# An antibody Fv against carboxymuconolactone decarboxylase

The starting design was an antibody Fv set against the helices and N-terminus of carboxymuconolactone decarboxylase. Every structure and ranking here came from computation, and none from an assay.

Target: MKSTLNTFQTEAPDVAKAFDNLVEALKSTTGLDAKTKQLIYISMKASTGDSTSVFFHVKMAKKLGATREEIKDTILITLTVCGLKGVSSCLQTALDAYDND

Starting design: VH: QVQLPESGPRLVKPSETLSLTCSVSGESISNSKYSWTWIRQHPGKGLEWIGNIDHSGSTDYSPSLKTRLTISIDTSKNQFYLRLNSATAADTAVYYCARARLLILDKRSYTFWLDVWGQGTTVTVSS VL: DIVMTQSPLSLPVTPGEPASISCRSSQSLKYSPGIHLLDWYLQKPGQSPQLLIYLAELQASGVPDRFSGSGSGTYFTLKISRVEAEDVGVYYCMQTFEDPPTFGQGTKVEIK

In silico complex, binder last:
Amino acid sequence: MKSTLNTFQTEAPDVAKAFDNLVEALKSTTGLDAKTKQLIYISMKASTGDSTSVFFHVKMAKKLGATREEIKDTILITLTVCGLKGVSSCLQTALDAYDND
Amino acid sequence: QVQLPESGPRLVKPSETLSLTCSVSGESISNSKYSWTWIRQHPGKGLEWIGNIDHSGSTDYSPSLKTRLTISIDTSKNQFYLRLNSATAADTAVYYCARARLLILDKRSYTFWLDVWGQGTTVTVSS
Amino acid sequence: DIVMTQSPLSLPVTPGEPASISCRSSQSLKYSPGIHLLDWYLQKPGQSPQLLIYLAELQASGVPDRFSGSGSGTYFTLKISRVEAEDVGVYYCMQTFEDPPTFGQGTKVEIK
């Protein structure tokens, strides 16, 4: 299996479903535009070192008009939160996702 | 532009070996972002994954074909190959090569998508 | 092996109208929240397949915006917001969650 998330889904299916519903609800809130939501989410995932999520959401943000400099800053600001973890795990991945189709 | 023309004999006799070549142009077959895939499509049917090979020569084969299947790579020629031994009429199909763009996941796993395909070559197995 | 089941198998369409194709997997394809290991391909008549959507929602390079993917867990949808004549062909979903990768049986889209 490709993910430990399968254990979460198997052992707590109701909680996992509730979490999925929460994520869907957050996509529909209107306080932030879609691009801004993606940039904030990229920064939060970079802070945890989740490079797969960063790859995915950089592609989404670029489709929404985010610039390469906006992506770079989104990763760089994590330095004040998690030290080098976000940069070392995610900066190359983020810029590669932006630069390459 | 990346192109992946397939070549090889279009008619193969039963029990003989089906052999195909995919010639990669516009991209180095040694690029570690990619692996190289064979797909086939039986007459009037859907798509079937056959196997793939990466730049280091590491292979992954369809369980149903594994005992007859060899995929190999020649980086100096920028080509990869399909050999399917003991061909039968059931191996009659259009054969495609494809480039797999890799995404590394956690715990040394990866996923992929097939972002460039060859034009396909029809191979018929009959007497 | 993960079985991929597409519906409908045949979809006659009128240009300018929306179209929707579904794909169901025999087990969850979720790698992580929001990321599902499912791709969509189109095989136009007489052509090789081409990638449309990867990771359930991301458009491949050069794919028009009228194509969108969505879905979660075991149920996925490809939508065409306004069908054009060039969109005819057979659409396939493919899972890469476990080996061997497997395709759905295809949905043939044709002008009625």
């Amino acid at each position: 299996m490709k993910s430990t998330l399968n254990t979460f889904q198997t052992e707590a299916p109701d909680v996992a479903k509730a979490f999925d519903n929460l994520v869907e609800a957050l996509k529909s809130t209107t306080g932030l535009d879609a691009k801004t939501k993606q940039l904030i989410y990229i920064s939060m995932k970079a802070s945890t070192g989740d490079s797969t999520s960063v790859f995915f959401h950089v592609k989404m943000a670029k489709k929404l008009g985010a610039t390469r400099e906006e992506i770079k800053d989104t990763i760089l600001i994590t330095l004040t939160v998690c030290g080098l973890k976000g940069v070392s795990s995610c900066l190359q991945t983020a810029l590669d996702a932006y630069d390459n189709d | 532009q990346v192109q992946l023309p397939e070549s090889g004999p279009r008619l193969v006799k039963p029990s003989e070996t089906l052999s195909l070549t995919c010639s990669v142009s516009g991209e180095s077959i040694s690029n570690s972002k990619y692996s190289w895939t064979w797909i086939r499509q039986h007459p009037g049917k859907g798509l079937e994954w056959i196997g793939n090979i990466d730049h280091s020569g590491s292979t992954d084969y369809s369980p149903s074909l594994k005992t007859r299947l060899t995929i190999s790579i020649d980086t100096s020629k920028n080509q990869f190959y399909l050999r399917l031994n003991s061909a039968t009429a059931a191996d009659t199909a259009v054969y495609y090569c494809a480039r797999a763009r890799l995404l590394i996941l956690d715990k040394r796993s990866y996923t992929f998508w097939l972002d460039v395909w060859g034009q396909g070559t029809t191979v018929t197995v009959s007497s | 092996d993960i079985v991929m089941t597409q519906s409908p198998l045949s979809l006659p369409v009128t240009p300018g109208e929306p179209a929707s194709i579904s794909c169901r997997s025999s087990q969850s394809l979720k790698y992580s929240p929001g990321i599902h290991l499912l791709d969509w391909y189109l095989q136009k008549p007489g052509q090789s397949p081409q990638l449309l959507i990867y990771l359930a929602e991301l458009q491949a390079s050069g794919v028009p915006d009228r194509f969108s993917g969505s879905g979660s867990g075991t149920y996925f949808t490809l939508k065409i917001s306004r069908v054009e004549a060039e969109d005819v062909g057979v659409y396939y979903c493919m899972q890469t969650f476990e080996d061997p990768p497997t395709f759905g049986q295809g949905t043939k889209v044709e002008i009625k």

Binder residues carry HC or LC for the heavy or light chain, and unprefixed residues are the target's. Numbering runs sequentially along each chain.

The Fv gripped a helix bearing two adjacent phenylalanines. HC L103 and HC W113 in CDR-H3 covered F55, while LC I35 in CDR-L1 and LC L55, LC E57 and LC L58 in CDR-L2 surrounded F56. Further along, K63 made a hydrogen bond with LC Q59 and a salt bridge with LC D65. Both chains met K2 near the N-terminus, and LC K30 paired with D20.

## 1. HC S109K and LC I35W/Y54W

The mutant HC S109K with LC I35W/Y54W ranked far worse than the start. LC I35 had rested against T52 and F56, whereas the other two positions only grazed the target. Tryptophan may have been too bulky there, but no reliable pose emerged to show which mutation was responsible.

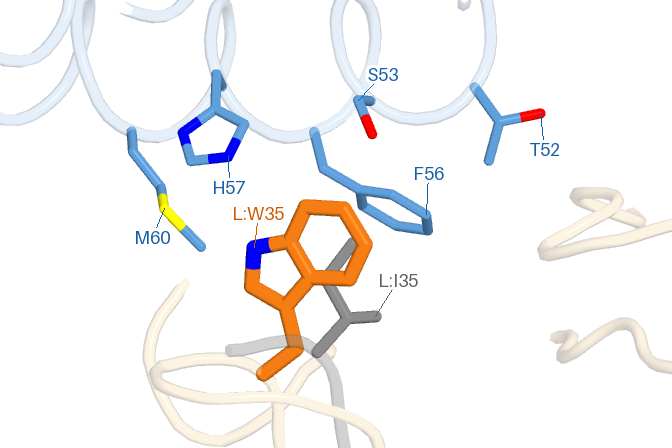
LC I35W near T52, S53, F56, H57 and M60, with the old side chain gray, the new one orange and target residues blue. These views use one predicted model apiece and draw its polar contacts as dashes; some don't hold up in repeat predictions, and the text doesn't count them.

## 2. LC G34N/L58S

LC G34N/L58S also ranked far worse than the start. LC N34 reached F56, but serine at LC 58 gave up the leucine's packing against F56, K59 and M60. The pose shifted, losing contacts with K2 and L5. Stripping nonpolar cover from the helix was the likely cost.

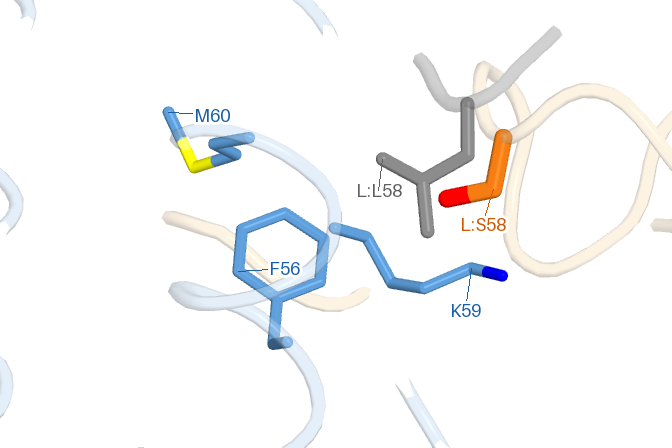
LC L58S beside F56, K59 and M60.

## 3. LC Y54F/L58Y/F97S

With LC Y54F/L58Y/F97S, the design ranked far worse than the start. Of these residues, only LC L58 had been well packed against the target, so I suspected that tyrosine fitted its site poorly. The mutant could not be placed confidently enough to check.

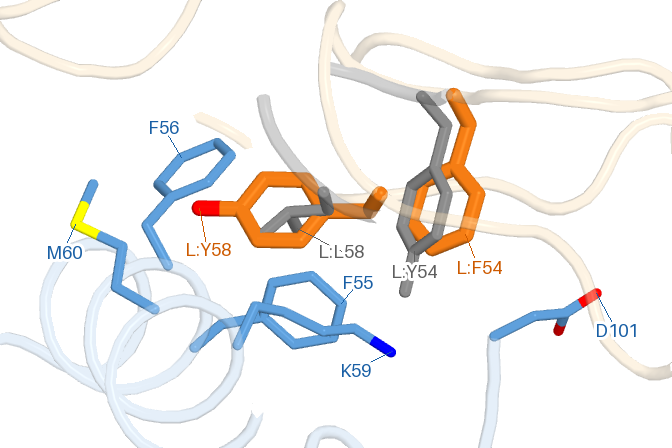
LC L58Y/Y54F with F55, F56, K59, M60 and D101.

## 4. HC R101K and LC G34F

Combining HC R101K with LC G34F ranked better than the start, and both were carried forward. The glycine in CDR-L1 had only brushed F56, but phenylalanine lay against V23, K27, Y41, F56 and H57, where aliphatic carbons and aromatic rings suit a nonpolar ring. LC Y54 also settled onto F55, while LC E57 left F56. HC K101 made no lasting contact, so the new ring was the likelier contributor, though it was not tested alone.

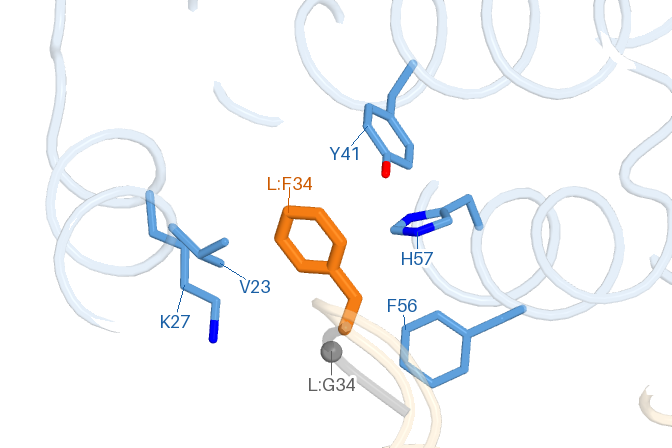
LC G34F among V23, K27, Y41, F56 and H57.

## 5. HC F112L and LC S61Y/D99Y

HC F112L with LC S61Y/D99Y ranked worse than the best design so far. LC Y61 touched D101 as the serine had, and HC L112 and LC Y99 both picked up M1. Meanwhile, K2 lost its contacts with HC L105, HC Y110 and LC L37. Gaining the terminal methionine at the expense of K2 appeared to be a poor trade.

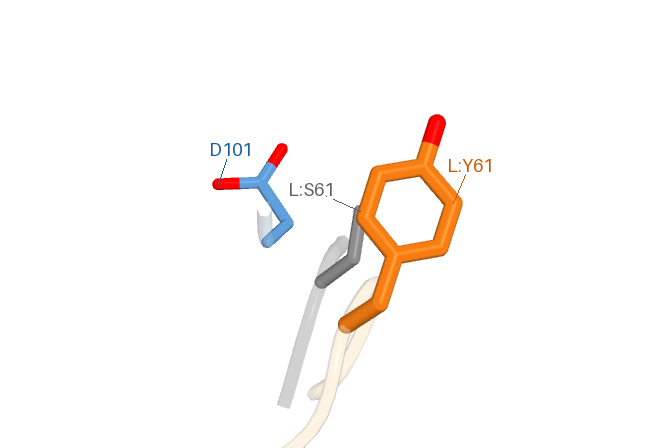
LC S61Y next to D101.

## 6. HC L105I and LC I35N/L55F

The combination of HC L105I and LC I35N/L55F ranked worse than the best design so far. HC I105 stayed against K2 and T52, and LC F55 reached both target phenylalanines. However, LC N35 lost T52, and K63 lost its hydrogen bond and salt bridge. A polar amide probably suited the surface beside F56 less well than isoleucine did.

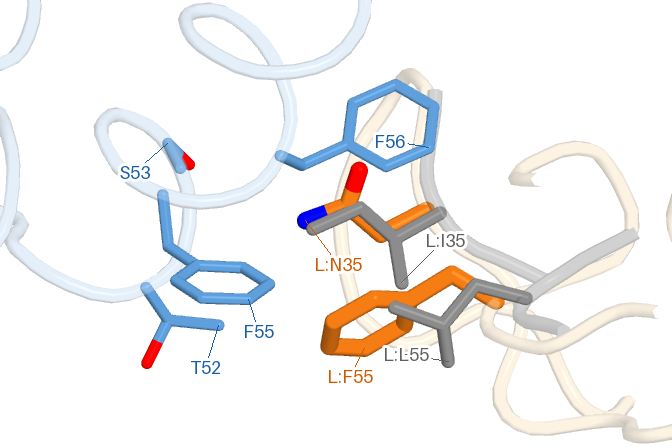
LC I35N/L55F with T52, S53, F55 and F56.

## 7. HC L103V/L105D and LC S28H

Introducing HC L103V/L105D and LC S28H gave a worse ranking than the best design so far. HC V103 kept F55 and added T52, HC D105 hydrogen-bonded to T52 but left K2, and LC H28 engaged N6 and Q9. CDR-H3 lost backbone hydrogen bonds to T52 and K2, which may have outweighed the additions.

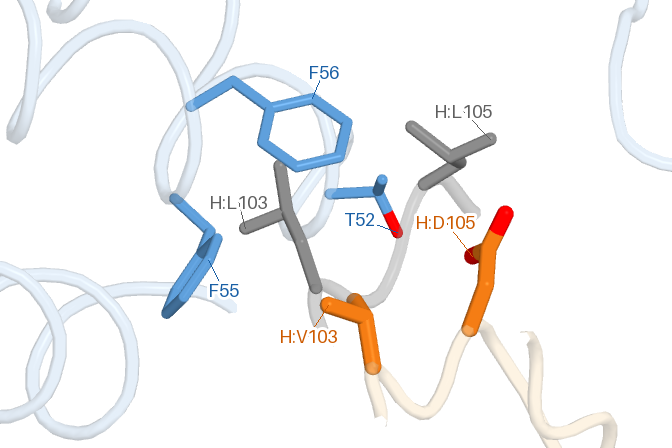
HC L105D/L103V near T52, F55 and F56, with the old binder laid onto the new pose.

## 8. LC I35A/E98Q

LC I35A/E98Q ranked far worse than the best design so far. LC 98 only skimmed M1 before and after, whereas shortening LC I35 removed its packing against T52 and F56. The polar contacts to K63 and a backbone hydrogen bond to K2 went too, suggesting that the isoleucine helped seat the wider interface.

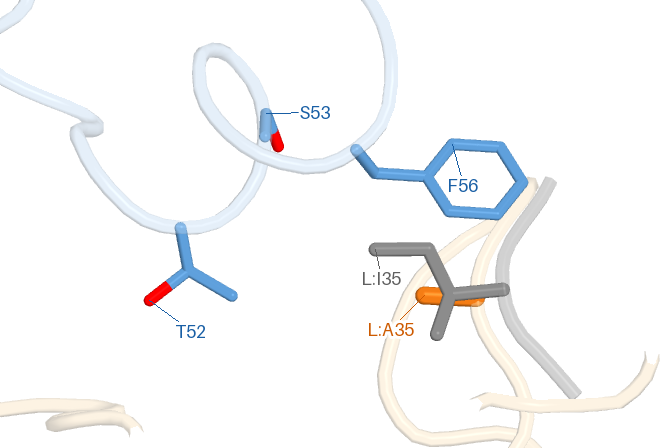
LC I35A beside T52, S53 and F56.

## 9. HC Y110F and LC Y31L/F97Q

HC Y110F with LC Y31L/F97Q ranked better and became the best design so far. In CDR-L3, LC F97 had simply leaned on M1 and S3. Glutamine there hydrogen-bonded to the S3 backbone, and its own backbone paired with that of K2. The other two positions loosened their hold on the N-terminus, so the gain plausibly came from satisfying the exposed backbone of this target loop.

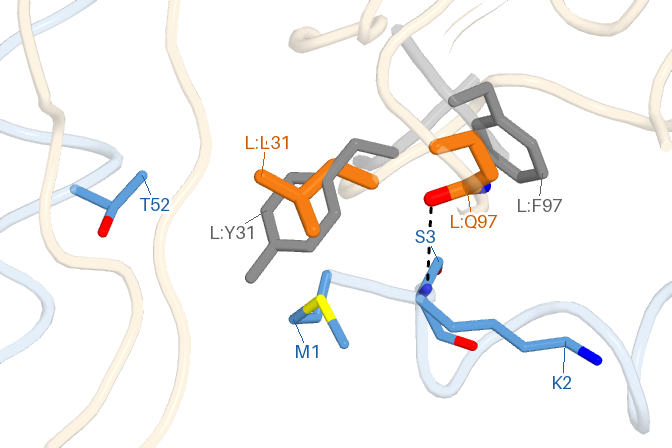
LC Y31L/F97Q with M1, K2, S3 and T52.

## 10. HC L105D and LC L55E/L58F

Against the best design so far, HC L105D with LC L55E/L58F ranked far worse. HC D105 kept T52 but brought a negative charge close to D50, and LC E55 put a carboxylate where leucine had covered F56. LC F58 kept the leucine's partners and added K63, yet the pose moved and LC K30 lost S3 and L5. Repulsion, charge burial and extra bulk could each have contributed.

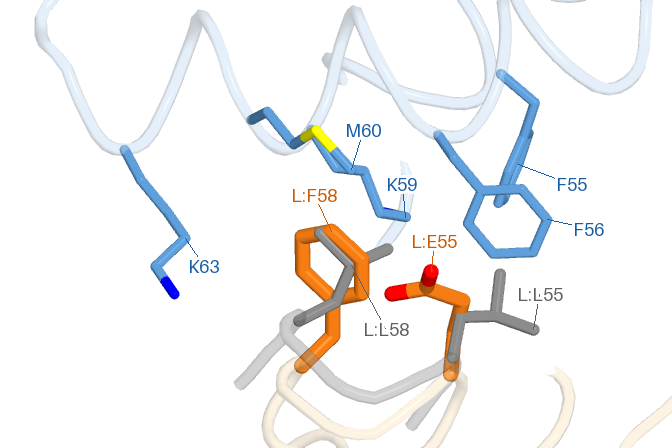
LC L58F/L55E along F55, F56, K59, M60 and K63.

## 11. HC L103V and LC S32K

Pairing HC L103V with LC S32K ranked worse than the best design so far. The serine had hardly reached the target, while lysine formed a salt bridge with D50, hydrogen-bonded to S53 and lay against T52 and F56. HC V103 kept F55 and added F56, but LC I35 lost T52, LC Y54 lost F55 and LC L58 lost F56. That disturbed packing probably cost more than the new contacts returned.

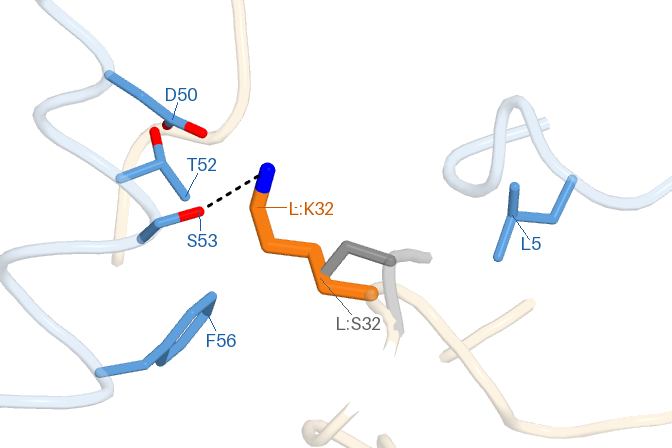
LC S32K near L5, D50, T52, S53 and F56.

## 12. LC S28D/S32K

LC S28D/S32K ranked better than the best design so far, and both mutations were kept. LC K32 again paired with D50 and touched T52, this time without the losses elsewhere. LC D28 retained the serine's hydrogen bond to Q9 and added packing there, despite the nearby negative charge of D20. The contrast with the previous mutant cast suspicion on HC L103V, although LC S28D could also explain it.

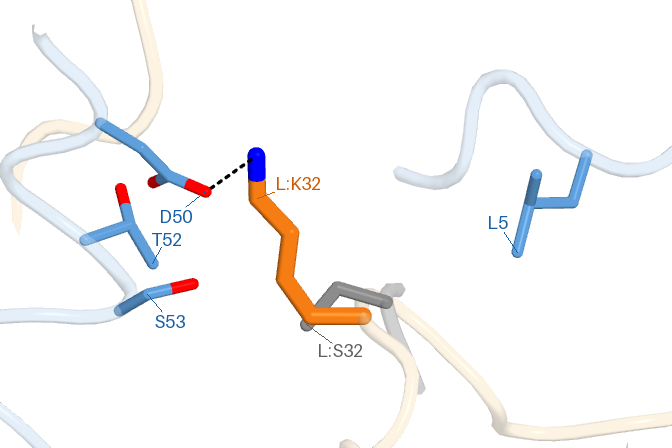
LC S32K near L5, D50, T52 and S53.

## 13. HC L105M and LC F34R

The mutant HC L105M with LC F34R ranked far worse than the best design so far. It replaced a leucine lying on K2 and T52, and the ring nestled among V23, K27, Y41 and H57. Arginine would plausibly be unwelcome in that partly nonpolar site beside K27, but there was no trustworthy pose to confirm this.

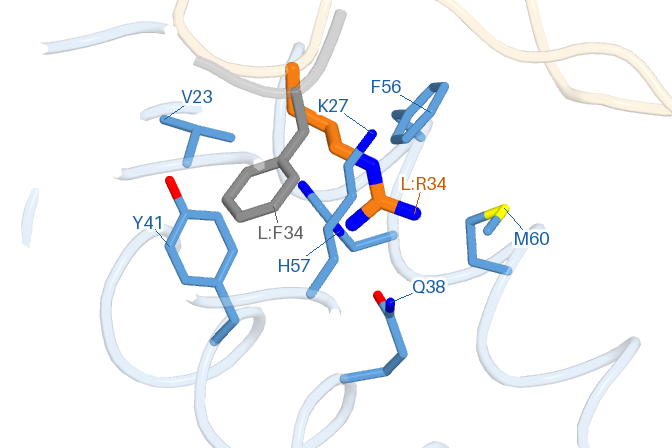
LC F34R laid onto the earlier design's pose, with V23, K27, Q38, Y41, F56, H57 and M60.

## 14. HC L103V and LC I35A

Together, HC L103V and LC I35A ranked far worse than the best design so far. HC V103 still touched F55, and LC A35 kept F56 but lost T52. These modest contact changes did not explain so large a drop, though both shorter side chains may have packed more loosely.

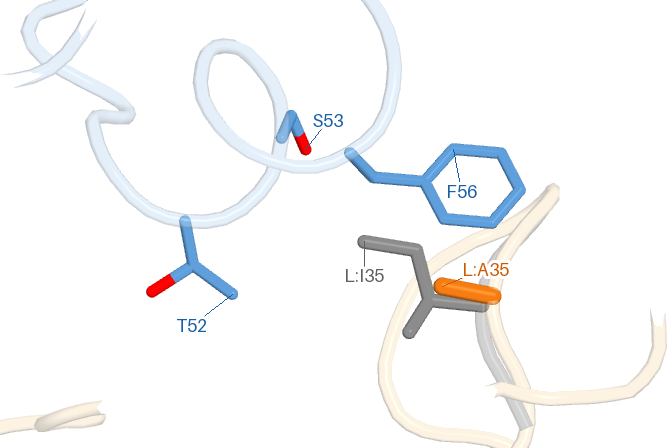
LC I35A with T52, S53 and F56.

## 15. HC L103I and LC D28S/Q97L

HC L103I with LC D28S/Q97L ranked worse than the best design so far. LC S28 kept the Q9 hydrogen bond, but LC L97 merely rested on S3, without the glutamine's bonds to the target backbone. HC I103 added F56 to its F55 contact, while HC W113 left F55 and LC I35 left T52. Either the missing hydrogen bonds or the repacking could account for the result.

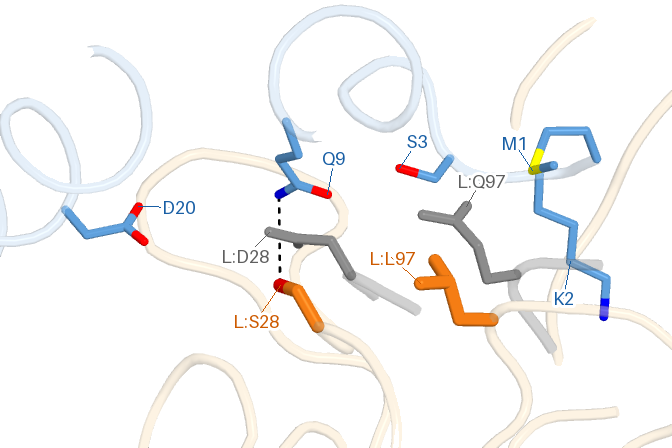
LC Q97L/D28S with M1, K2, S3, Q9 and D20.

## The resulting design and what the target wants

The overall best was mutant 12, which ranked far better than the start and had a confidently predicted interface. It carried HC R101K/Y110F and LC S28D/Y31L/S32K/G34F/F97Q.

Final design: VH: QVQLPESGPRLVKPSETLSLTCSVSGESISNSKYSWTWIRQHPGKGLEWIGNIDHSGSTDYSPSLKTRLTISIDTSKNQFYLRLNSATAADTAVYYCARAKLLILDKRSFTFWLDVWGQGTTVTVSS VL: DIVMTQSPLSLPVTPGEPASISCRSSQDLKLKPFIHLLDWYLQKPGQSPQLLIYLAELQASGVPDRFSGSGSGTYFTLKISRVEAEDVGVYYCMQTQEDPPTFGQGTKVEIK

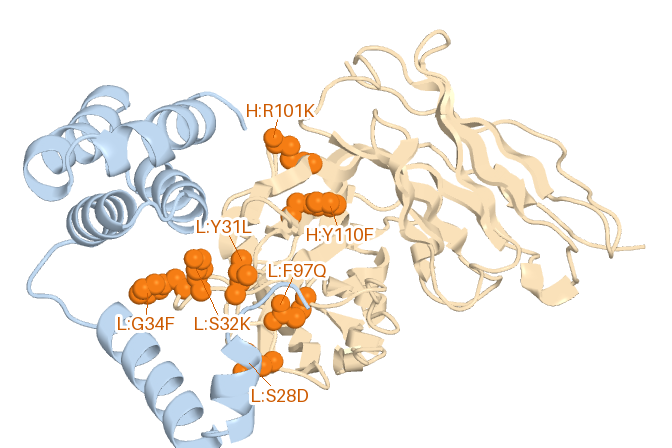
The whole final complex, with the target pale blue, the binder pale orange and side chains that differ from the start as orange spheres.

The predictions favor a nonpolar core, with HC L103 and HC W113 on F55, HC L105 on K2 and T52, and LC I35, LC L55 and LC L58 on F56. They favor extending it with an aromatic ring at LC 34, against V23, K27, Y41 and H57. At the rim they favor matched polar groups: glutamine at LC 97 for the N-terminal backbone, lysines at LC 30 and LC 32 for D20 and D50, and a hydrogen-bonding side chain at LC 28 for Q9.

Because mutations always came in groups, these individual preferences remain inferences. Still, every mutant that altered HC L103, HC L105, LC I35, LC L55 or LC L58 ranked worse, even when it added contacts. The predictions argue against resizing those side chains, placing charge at LC 34 or LC 55, or bringing an acid close to D50.